A nanobody against the toxin HigB-2

The starting design was a 114-residue nanobody modelled against the bacterial toxin HigB-2, sitting mainly on a helix near the toxin's C-terminus.

Target sequence: MKSVFVESTIFEKYRDEYLSDEEYRLFQAELMLNPKLGDVIQGTGGLRKIRVASKGKGKRGGSRIIYYFLDEKRRFYLLTIYGKNEMSDLNANQRKQLMAFMEAWRNEQS

Starting nanobody: QVQLVETGGGLVQPGGSLRLSCTASGFTSSDSALTWYRQAPGKQRELVAVIVSLFGLTNYTDSVRGRFTISRDNTKNMVYLQMNSLKPEDTAVYYCNVVGSDSWGQGTQVTVSS

Modelled complex:
């Protein structure tokens, strides 16, 4: 259902580079069954990182998706997708930026 | 200290468009989240949109999603809000802000009148 998944502009732009339509559908189905499957990224206000199997334009099993699950509306925000070799872990500055992003969003919800 | 100047507000008919601009000065990091808030008479200030430089991430409150677009120009320390398909419910004073700052500008009035 479109109302369950909201793609950022960046995710929309790069998704096809990493995932086929079928791989994307399977990923969405997996998240709907287990919304908290991805690992929480500490210091970001609740963002999660999940590894996805992918045949995209890169190596199999090399994609990462950063997302947020808004439990109250059962809605997923798909923020970005990137390859395994592009970024291993978010650094402190990147986590600080994501925390600020999430705090602005969560303060609006409280 | 952070100084914020909002411009671009005005009176517009429903379905119209406006482009708000904000100049932000005095903050020490271009990596902070930049936001637009609005406050209608008798209501609390609410978040409208947020943008950060990391990955070009943006987000919007549900009532404006698909109609408003936040953007920034880092070379000029500018942040913008393109507002399309305006509704009377969008009538408010609009403020930009740097997340974590207690500094607020005077805002810019947007009035959508049928």
């Amino acid at each position: 259902m479109k109302s369950v998944f909201v793609e950022s502009t960046i995710f929309e732009k790069y998704r096809d580079e990493y995932l086929s339509d079928e791989e994307y559908r399977l990923f969405q189905a997996e998240l709907m069954l287990n919304p908290k499957l991805g690992d929480v990224i500490q210091g970001t206000g609740g963002l999660r990182k999940i590894r996805v199997a992918s045949k995209g334009k890169g190596k199999r099993g090399g994609s990462r998706i950063i997302y947020y699950f808004l439990d109250e509306k059962r809605r997923f925000y798909l923020l970005t997708i990137y390859g395994k070799n592009e970024m291993s872990d978010l650094n402190a500055n990147q986590r600080k930026q994501l925390m600020a992003f999430m705090e602005a969003w969560r303060n609006e919800q409280s | 200290q952070v100084q914020l100047v909002e411009t671009g507000g005005g009176l517009v008919q429903p379905g119209g468009s406006l482009r708000l601009s904000c100049t932000a000065s005095g903050f020490t990091s271009s990596d902070s989240a930049l936001t637009w808030y609005r406050q209608a008479p008798g209501k609390q200030r609410e978040l409208v949109a947020v943008i950060v430089s990391l990955f070009g991430l943006t987000n919007y409150t549900d009532s404006v999603r698909g109609r408003f677009t936040i953007s920034r120009d880092n070379t000029k320390n500018m942040v913008y809000l393109q507002m399309n398909s305006l509704k009377p419910e969008d009538t408010a004073v609009y403020y930009c802000n740097v997340v974590g700052s207690d500094s607020w500008g005077q805002g810019t009035q947007v009035t959508v009148s049928s």

The structures and effects described here are unverified predictions from a structural model, not measurements. Numbering runs sequentially along each chain rather than by an antibody scheme.

CDR2 made most of the contact. The binder's Val50, Val52, Leu57 and Asn59 gathered around the toxin's Phe101, while its Phe55 reached beyond the helix to a strand and loop. From CDR1 and CDR3, the binder's Ala33 and Val99 rested on the toxin's Ala100. Each candidate carried swaps in the binder and was compared with the incumbent, the best design so far.

1. The candidate had glutamate in place of Phe55, which lay against the toxin's Thr80 and Met87, and lysine in place of Leu57, which touched the toxin's Leu79 and Phe101. Its predicted engagement with the target faded, and no reliable pose emerged. Burying charges on a largely nonpolar surface was probably costly, though neither swap could be blamed individually.

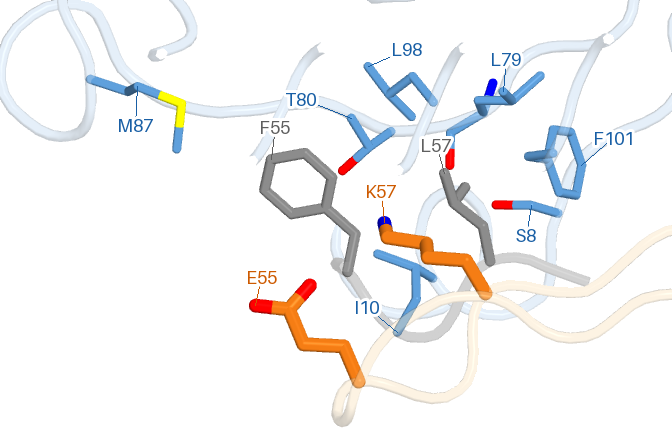
Glu55 and Lys57 laid onto the earlier pose near the toxin's Thr80, Met87 and Phe101, with old side chains gray, new ones orange and target residues blue. In every panel, a dashed line is a polar contact in that particular model; the text counts only contacts that most of the models share.

2. Valine went in place of both Ala33, beside the toxin's Ala100, and Leu54, which met the toxin's Gln94, Gln97 and Leu98. With these swaps, the binder was predicted to outperform the incumbent, and both were carried forward. Val33 reached the toxin's Gln97 and Phe101 as well as Ala100. Val54 kept leucine's partners but lost a backbone hydrogen bond to Gln97, and the binder's Phe55 gained the toxin's Leu98. Fuller packing along the helix was a plausible explanation.

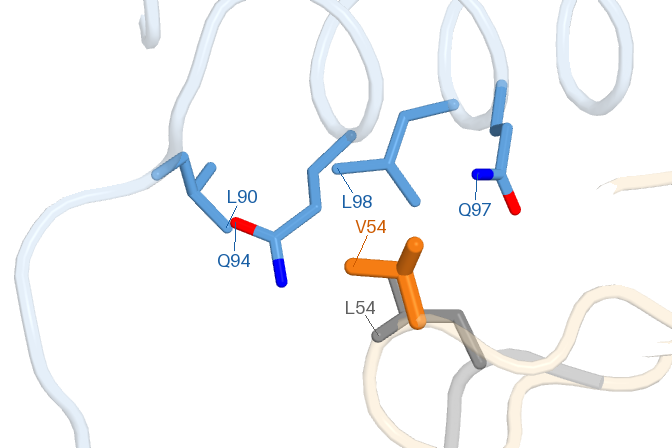
Valine in place of Leu54, with the toxin's Gln94, Gln97 and Leu98.

3. Next came lysine in place of Ser53, a hydrogen-bond partner of the toxin's Gln97, and valine in place of Leu57, then against the toxin's Leu79, Thr80 and Phe101. Frankly, the model made this look like a long step backward, with no dependable pose. Lysine may have crowded the helix, or valine may have fallen short of leucine's partners.

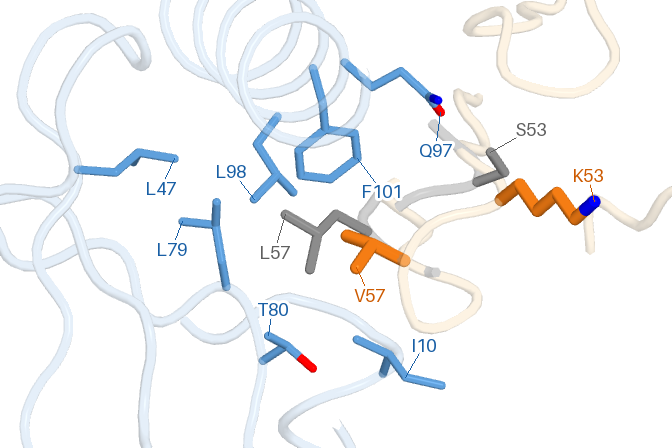
Lys53 and Val57, with the toxin's Leu79, Gln97 and Phe101.

4. This candidate put valine in place of Ser30, which grazed the toxin's Gln97, and asparagine in place of Asp31, which brushed the toxin's Asn93 and Gln97. Together, the swaps were a major setback for predicted binding. The model could not place the binder with confidence, a result those faint contacts did not explain.

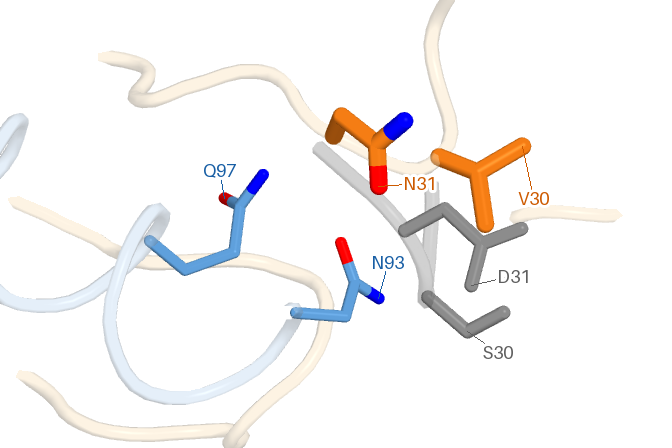
Val30 and Asn31, with the toxin's Asn93 and Gln97.

5. Asparagine went in place of Gly56 and tryptophan in place of Thr58, residues that only skimmed the toxin's Ile10 and Phe101, respectively. The variant was predicted to bind less tightly than the incumbent. Trp58 found the toxin's Ser8 and Thr9, while Asn56 added nothing. In the framework, the binder's Leu47 traded the toxin's Trp105 and Glu108 for Ala104, and the binder's Arg65 left the toxin's Val6. The added bulk may have shifted the binder's seating.

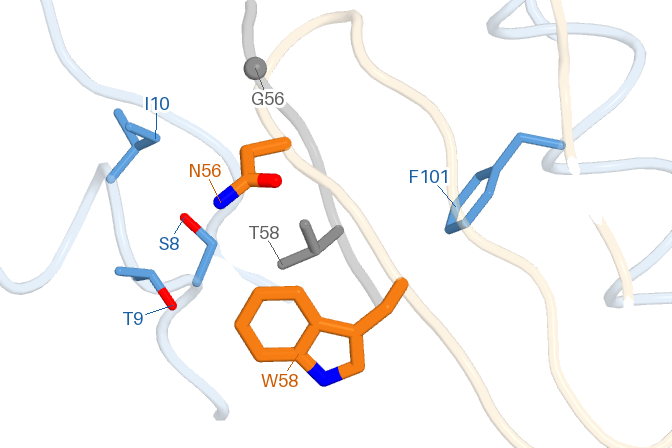
Asn56 and Trp58, with the toxin's Ser8, Thr9 and Ile10.

6. The sole swap was threonine in place of Leu57, the residue lying against the toxin's Leu79, Thr80 and Phe101. Predicted engagement fell sharply, leaving no trustworthy pose. This patch probably needed leucine's reach and nonpolar tip, which would also fit the earlier candidates carrying lysine or valine here.

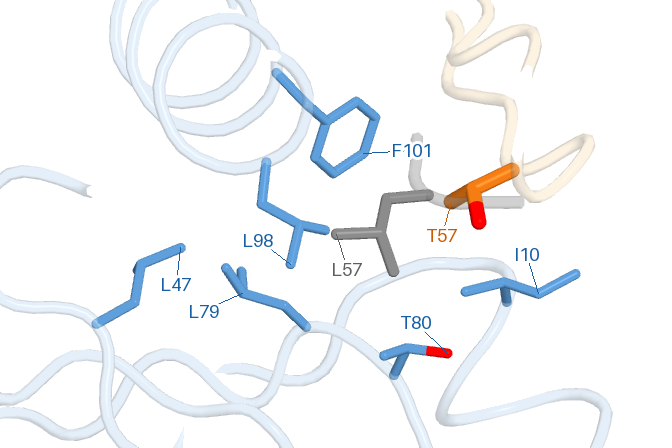
Threonine in place of Leu57, with the toxin's Leu79, Thr80 and Phe101.

7. Asparagine in place of Asp31, at the fringe of the toxin's Asn93 and Gln97, was tried by itself. With it, the binder fell far short of the incumbent in the model and had no settled pose. The swap removed a charge with little change in shape and was enough to upset this particular design, for reasons the contacts left unclear.

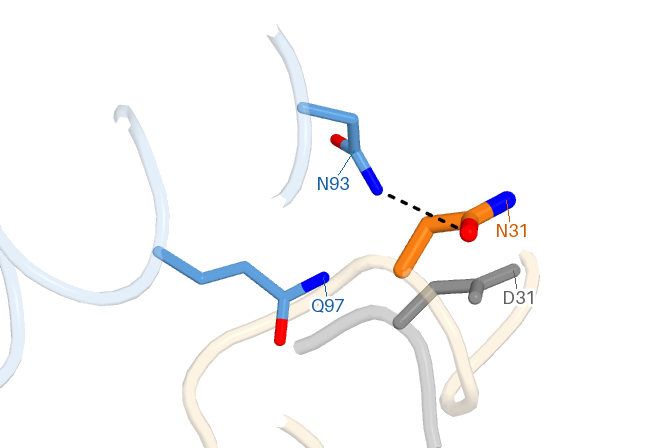
Asparagine in place of Asp31, with the toxin's Asn93 and Gln97.

8. The candidate had asparagine in place of Ser32, which had no lasting target contact, and tyrosine in place of Phe55, by then nestled among the toxin's Ile66, Thr80, Met87, Leu90 and Leu98. This looked like a big step backward in the prediction, and the pose was uncertain. Tyrosine's hydroxyl may have been unwelcome in that greasy pocket, though Asn32 could also have contributed.

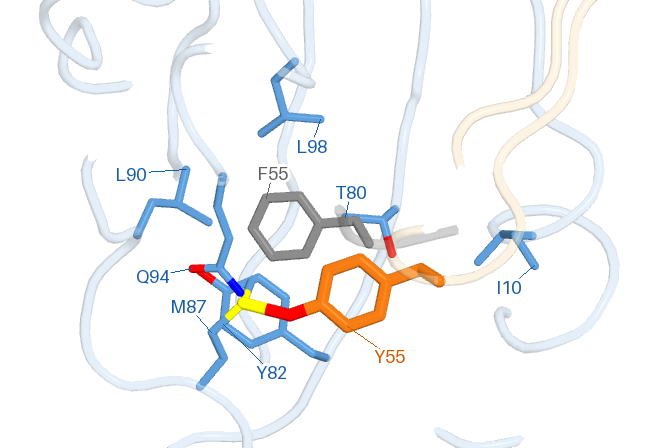
Tyrosine in place of Phe55, with the toxin's Thr80, Met87, Leu90 and Leu98.

9. Tyrosine in place of the pocket residue Phe55 was paired with tryptophan in place of Val52, which pressed on the toxin's Gln97 and Phe101. The pair was a severe setback for modelled binding, with no convincing pose. An indole was probably too large so near the helix, but its effect could not be separated from the tyrosine's.

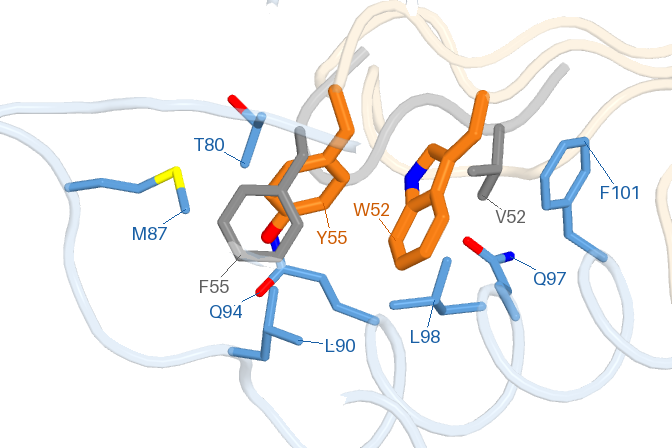
Trp52 and Tyr55, with the toxin's Met87, Gln97, Leu98 and Phe101.

10. Glutamate went in place of Ser32, which held no steady contact, and proline in place of Leu57, neighbor to the toxin's Leu79, Thr80 and Phe101. The variant was predicted to bind far less tightly and could not be reliably positioned. Proline would give up leucine's reach and constrain the CDR2 backbone, although the glutamate may have shared the blame.

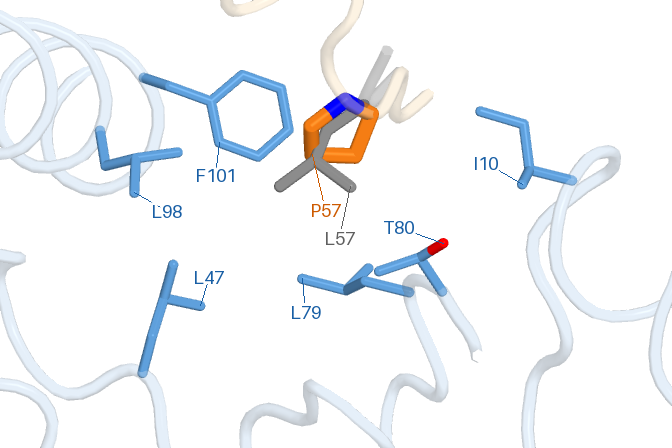
Proline in place of Leu57, laid onto the earlier pose near the toxin's Leu79, Thr80 and Phe101.

11. Alanine was restored in place of Val33, which touched the toxin's Gln97, Ala100 and Phe101. Predicted engagement weakened. Ala33 merely grazed Gln97, and although the binder's Ser53 gained a backbone hydrogen bond to that residue, its Val52 lost contact with it. The binder's Asp62 also lost a salt bridge to the toxin's Arg75. This reversal isolated Val33 as useful, probably because its methyl groups filled space against the helix.

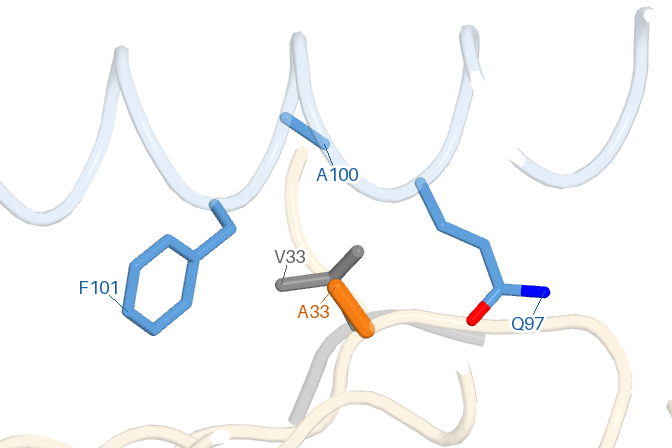
Alanine in place of Val33, with the toxin's Gln97, Ala100 and Phe101.

12. The candidate carried arginine in place of Val54, which sat on the toxin's Gln94, Gln97 and Leu98, and methionine in place of Phe55 in the adjoining pocket. With both present, the binder was predicted to underperform the incumbent by a wide margin, without a credible pose. Either a long, charged side chain against the helix or the loss of a rigid ring from the pocket could have been responsible.

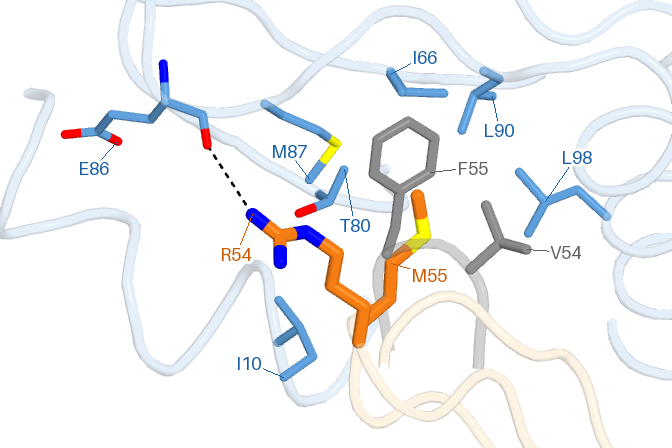
Arg54 and Met55, with the toxin's Ile66, Met87, Leu90 and Leu98.

13. Threonine went in place of Ser53, which hydrogen-bonded to the toxin's Gln97. In the model this looked like a substantial step backward, and no firm pose was found. Threonine kept the hydroxyl, so its extra methyl may have been hard to accommodate in the loop as it then sat.

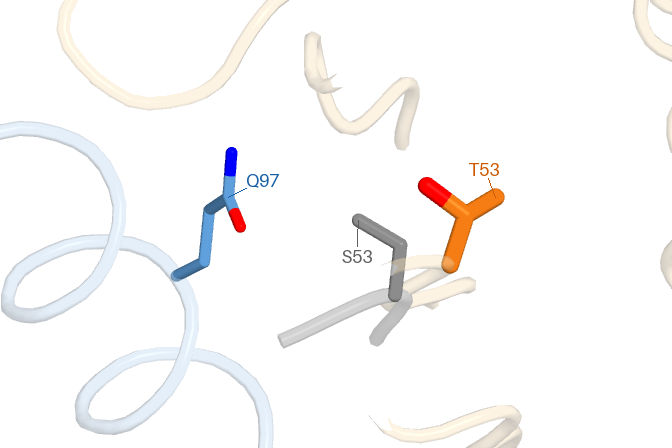
Threonine in place of Ser53, with the toxin's Gln97.

14. The swap was alanine in place of Val52, which bore on the toxin's Gln97 and Phe101. It was a large improvement for predicted binding, and this candidate became the incumbent. Ala52 itself hardly touched either residue, but the binder's Ser53 and Val54 gained backbone hydrogen bonds to Gln97, and its Asp31 settled against the toxin's Asn93. The binder's Leu47 let go of the toxin's Trp105 and Glu108, and the salt bridge to the toxin's Arg75 disappeared. Valine had probably been holding CDR2 off the helix, so a smaller side chain let its neighbors close in.

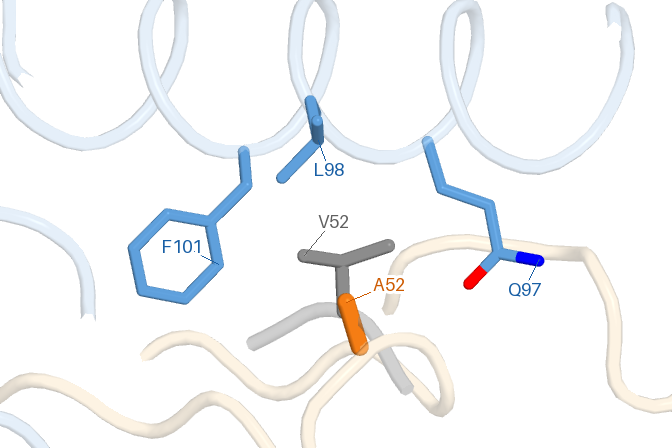
Alanine in place of Val52, with the toxin's Gln97, Leu98 and Phe101.

15. On the Ala52 incumbent, asparagine went in place of Asp31, now hydrogen-bonded to the toxin's Asn93 and Gln97, and threonine in place of Ser53, whose backbone bonded to Gln97. The variant was predicted to bind about as tightly as the incumbent and was not kept. Asn31 made a backbone hydrogen bond to Asn93, and Thr53 preserved the one to Gln97. Each swap had been very damaging alongside Val52, so the better-seated interface apparently had more tolerance, perhaps because backbone bonds depend less on the side chain.

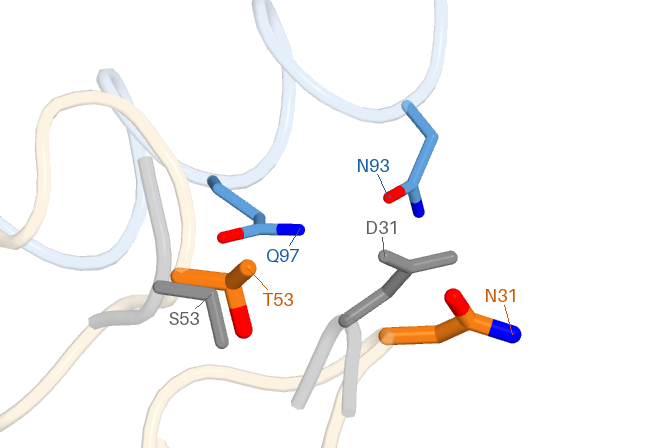
Asn31 and Thr53, with the toxin's Asn93 and Gln97.

16. Valine went in place of Ser30, which had no persistent contact with the toxin. Predicted engagement held steady, and the incumbent stayed. Val30 made no lasting contact either, so the position probably lay outside the working interface.

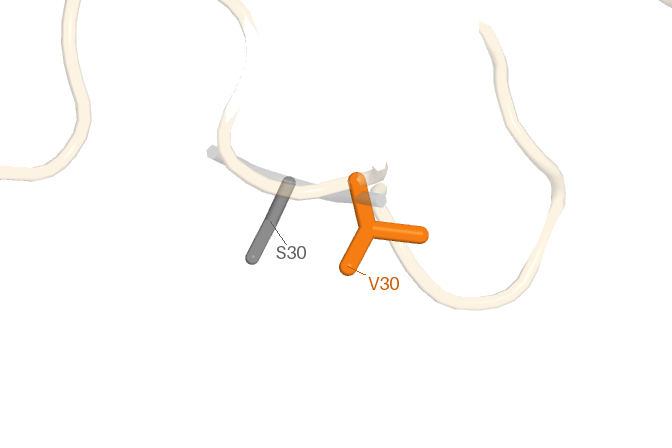
Valine in place of Ser30, with no target residue close enough to be drawn.

The best design overall was candidate 14, carrying Val33, Ala52 and Val54. It was predicted to bind far better than the start, with a confidently modelled interface.

Final nanobody: QVQLVETGGGLVQPGGSLRLSCTASGFTSSDSVLTWYRQAPGKQRELVAVIASVFGLTNYTDSVRGRFTISRDNTKNMVYLQMNSLKPEDTAVYYCNVVGSDSWGQGTQVTVSS

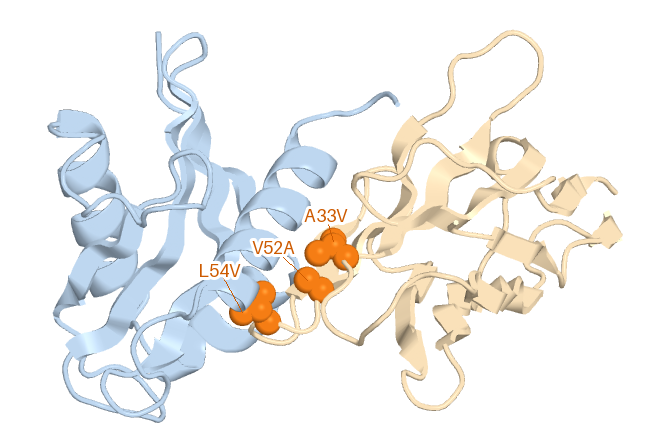
The whole final complex, with the target pale blue, the binder pale orange and the side chains that differ from the start as orange spheres.

For this target, the predictions favored a close fit to the helix bearing the toxin's Gln97 and Phe101. On the binder, that meant valine at 33 to fill space, alanine at 52 to leave room, and the backbone at 53 and 54 hydrogen-bonded to Gln97. Valine served at 54, though its own benefit was never established. The binder's Phe55 occupied the pocket formed by the toxin's Ile66, Thr80, Tyr82, Met87, Leu90 and Leu98, while its Leu57 ended up against the toxin's Ile10 and Phe101. Polar contacts lined the edges, with the binder's Asp31 at the toxin's Asn93 and Gln97, Asn59 at the toxin's Thr9, and Arg65 in a salt bridge with the toxin's Glu12.

The predictions argued against bulk at binder position 52, shorter or polar residues at 57, and charges in positions 53 to 57. They also discouraged replacing Phe55 or enlarging 56 and 58, although most of these warnings rested on paired swaps. Conservative changes at 31 and 53 were tolerated only once Ala52 was present, as was valine at 30.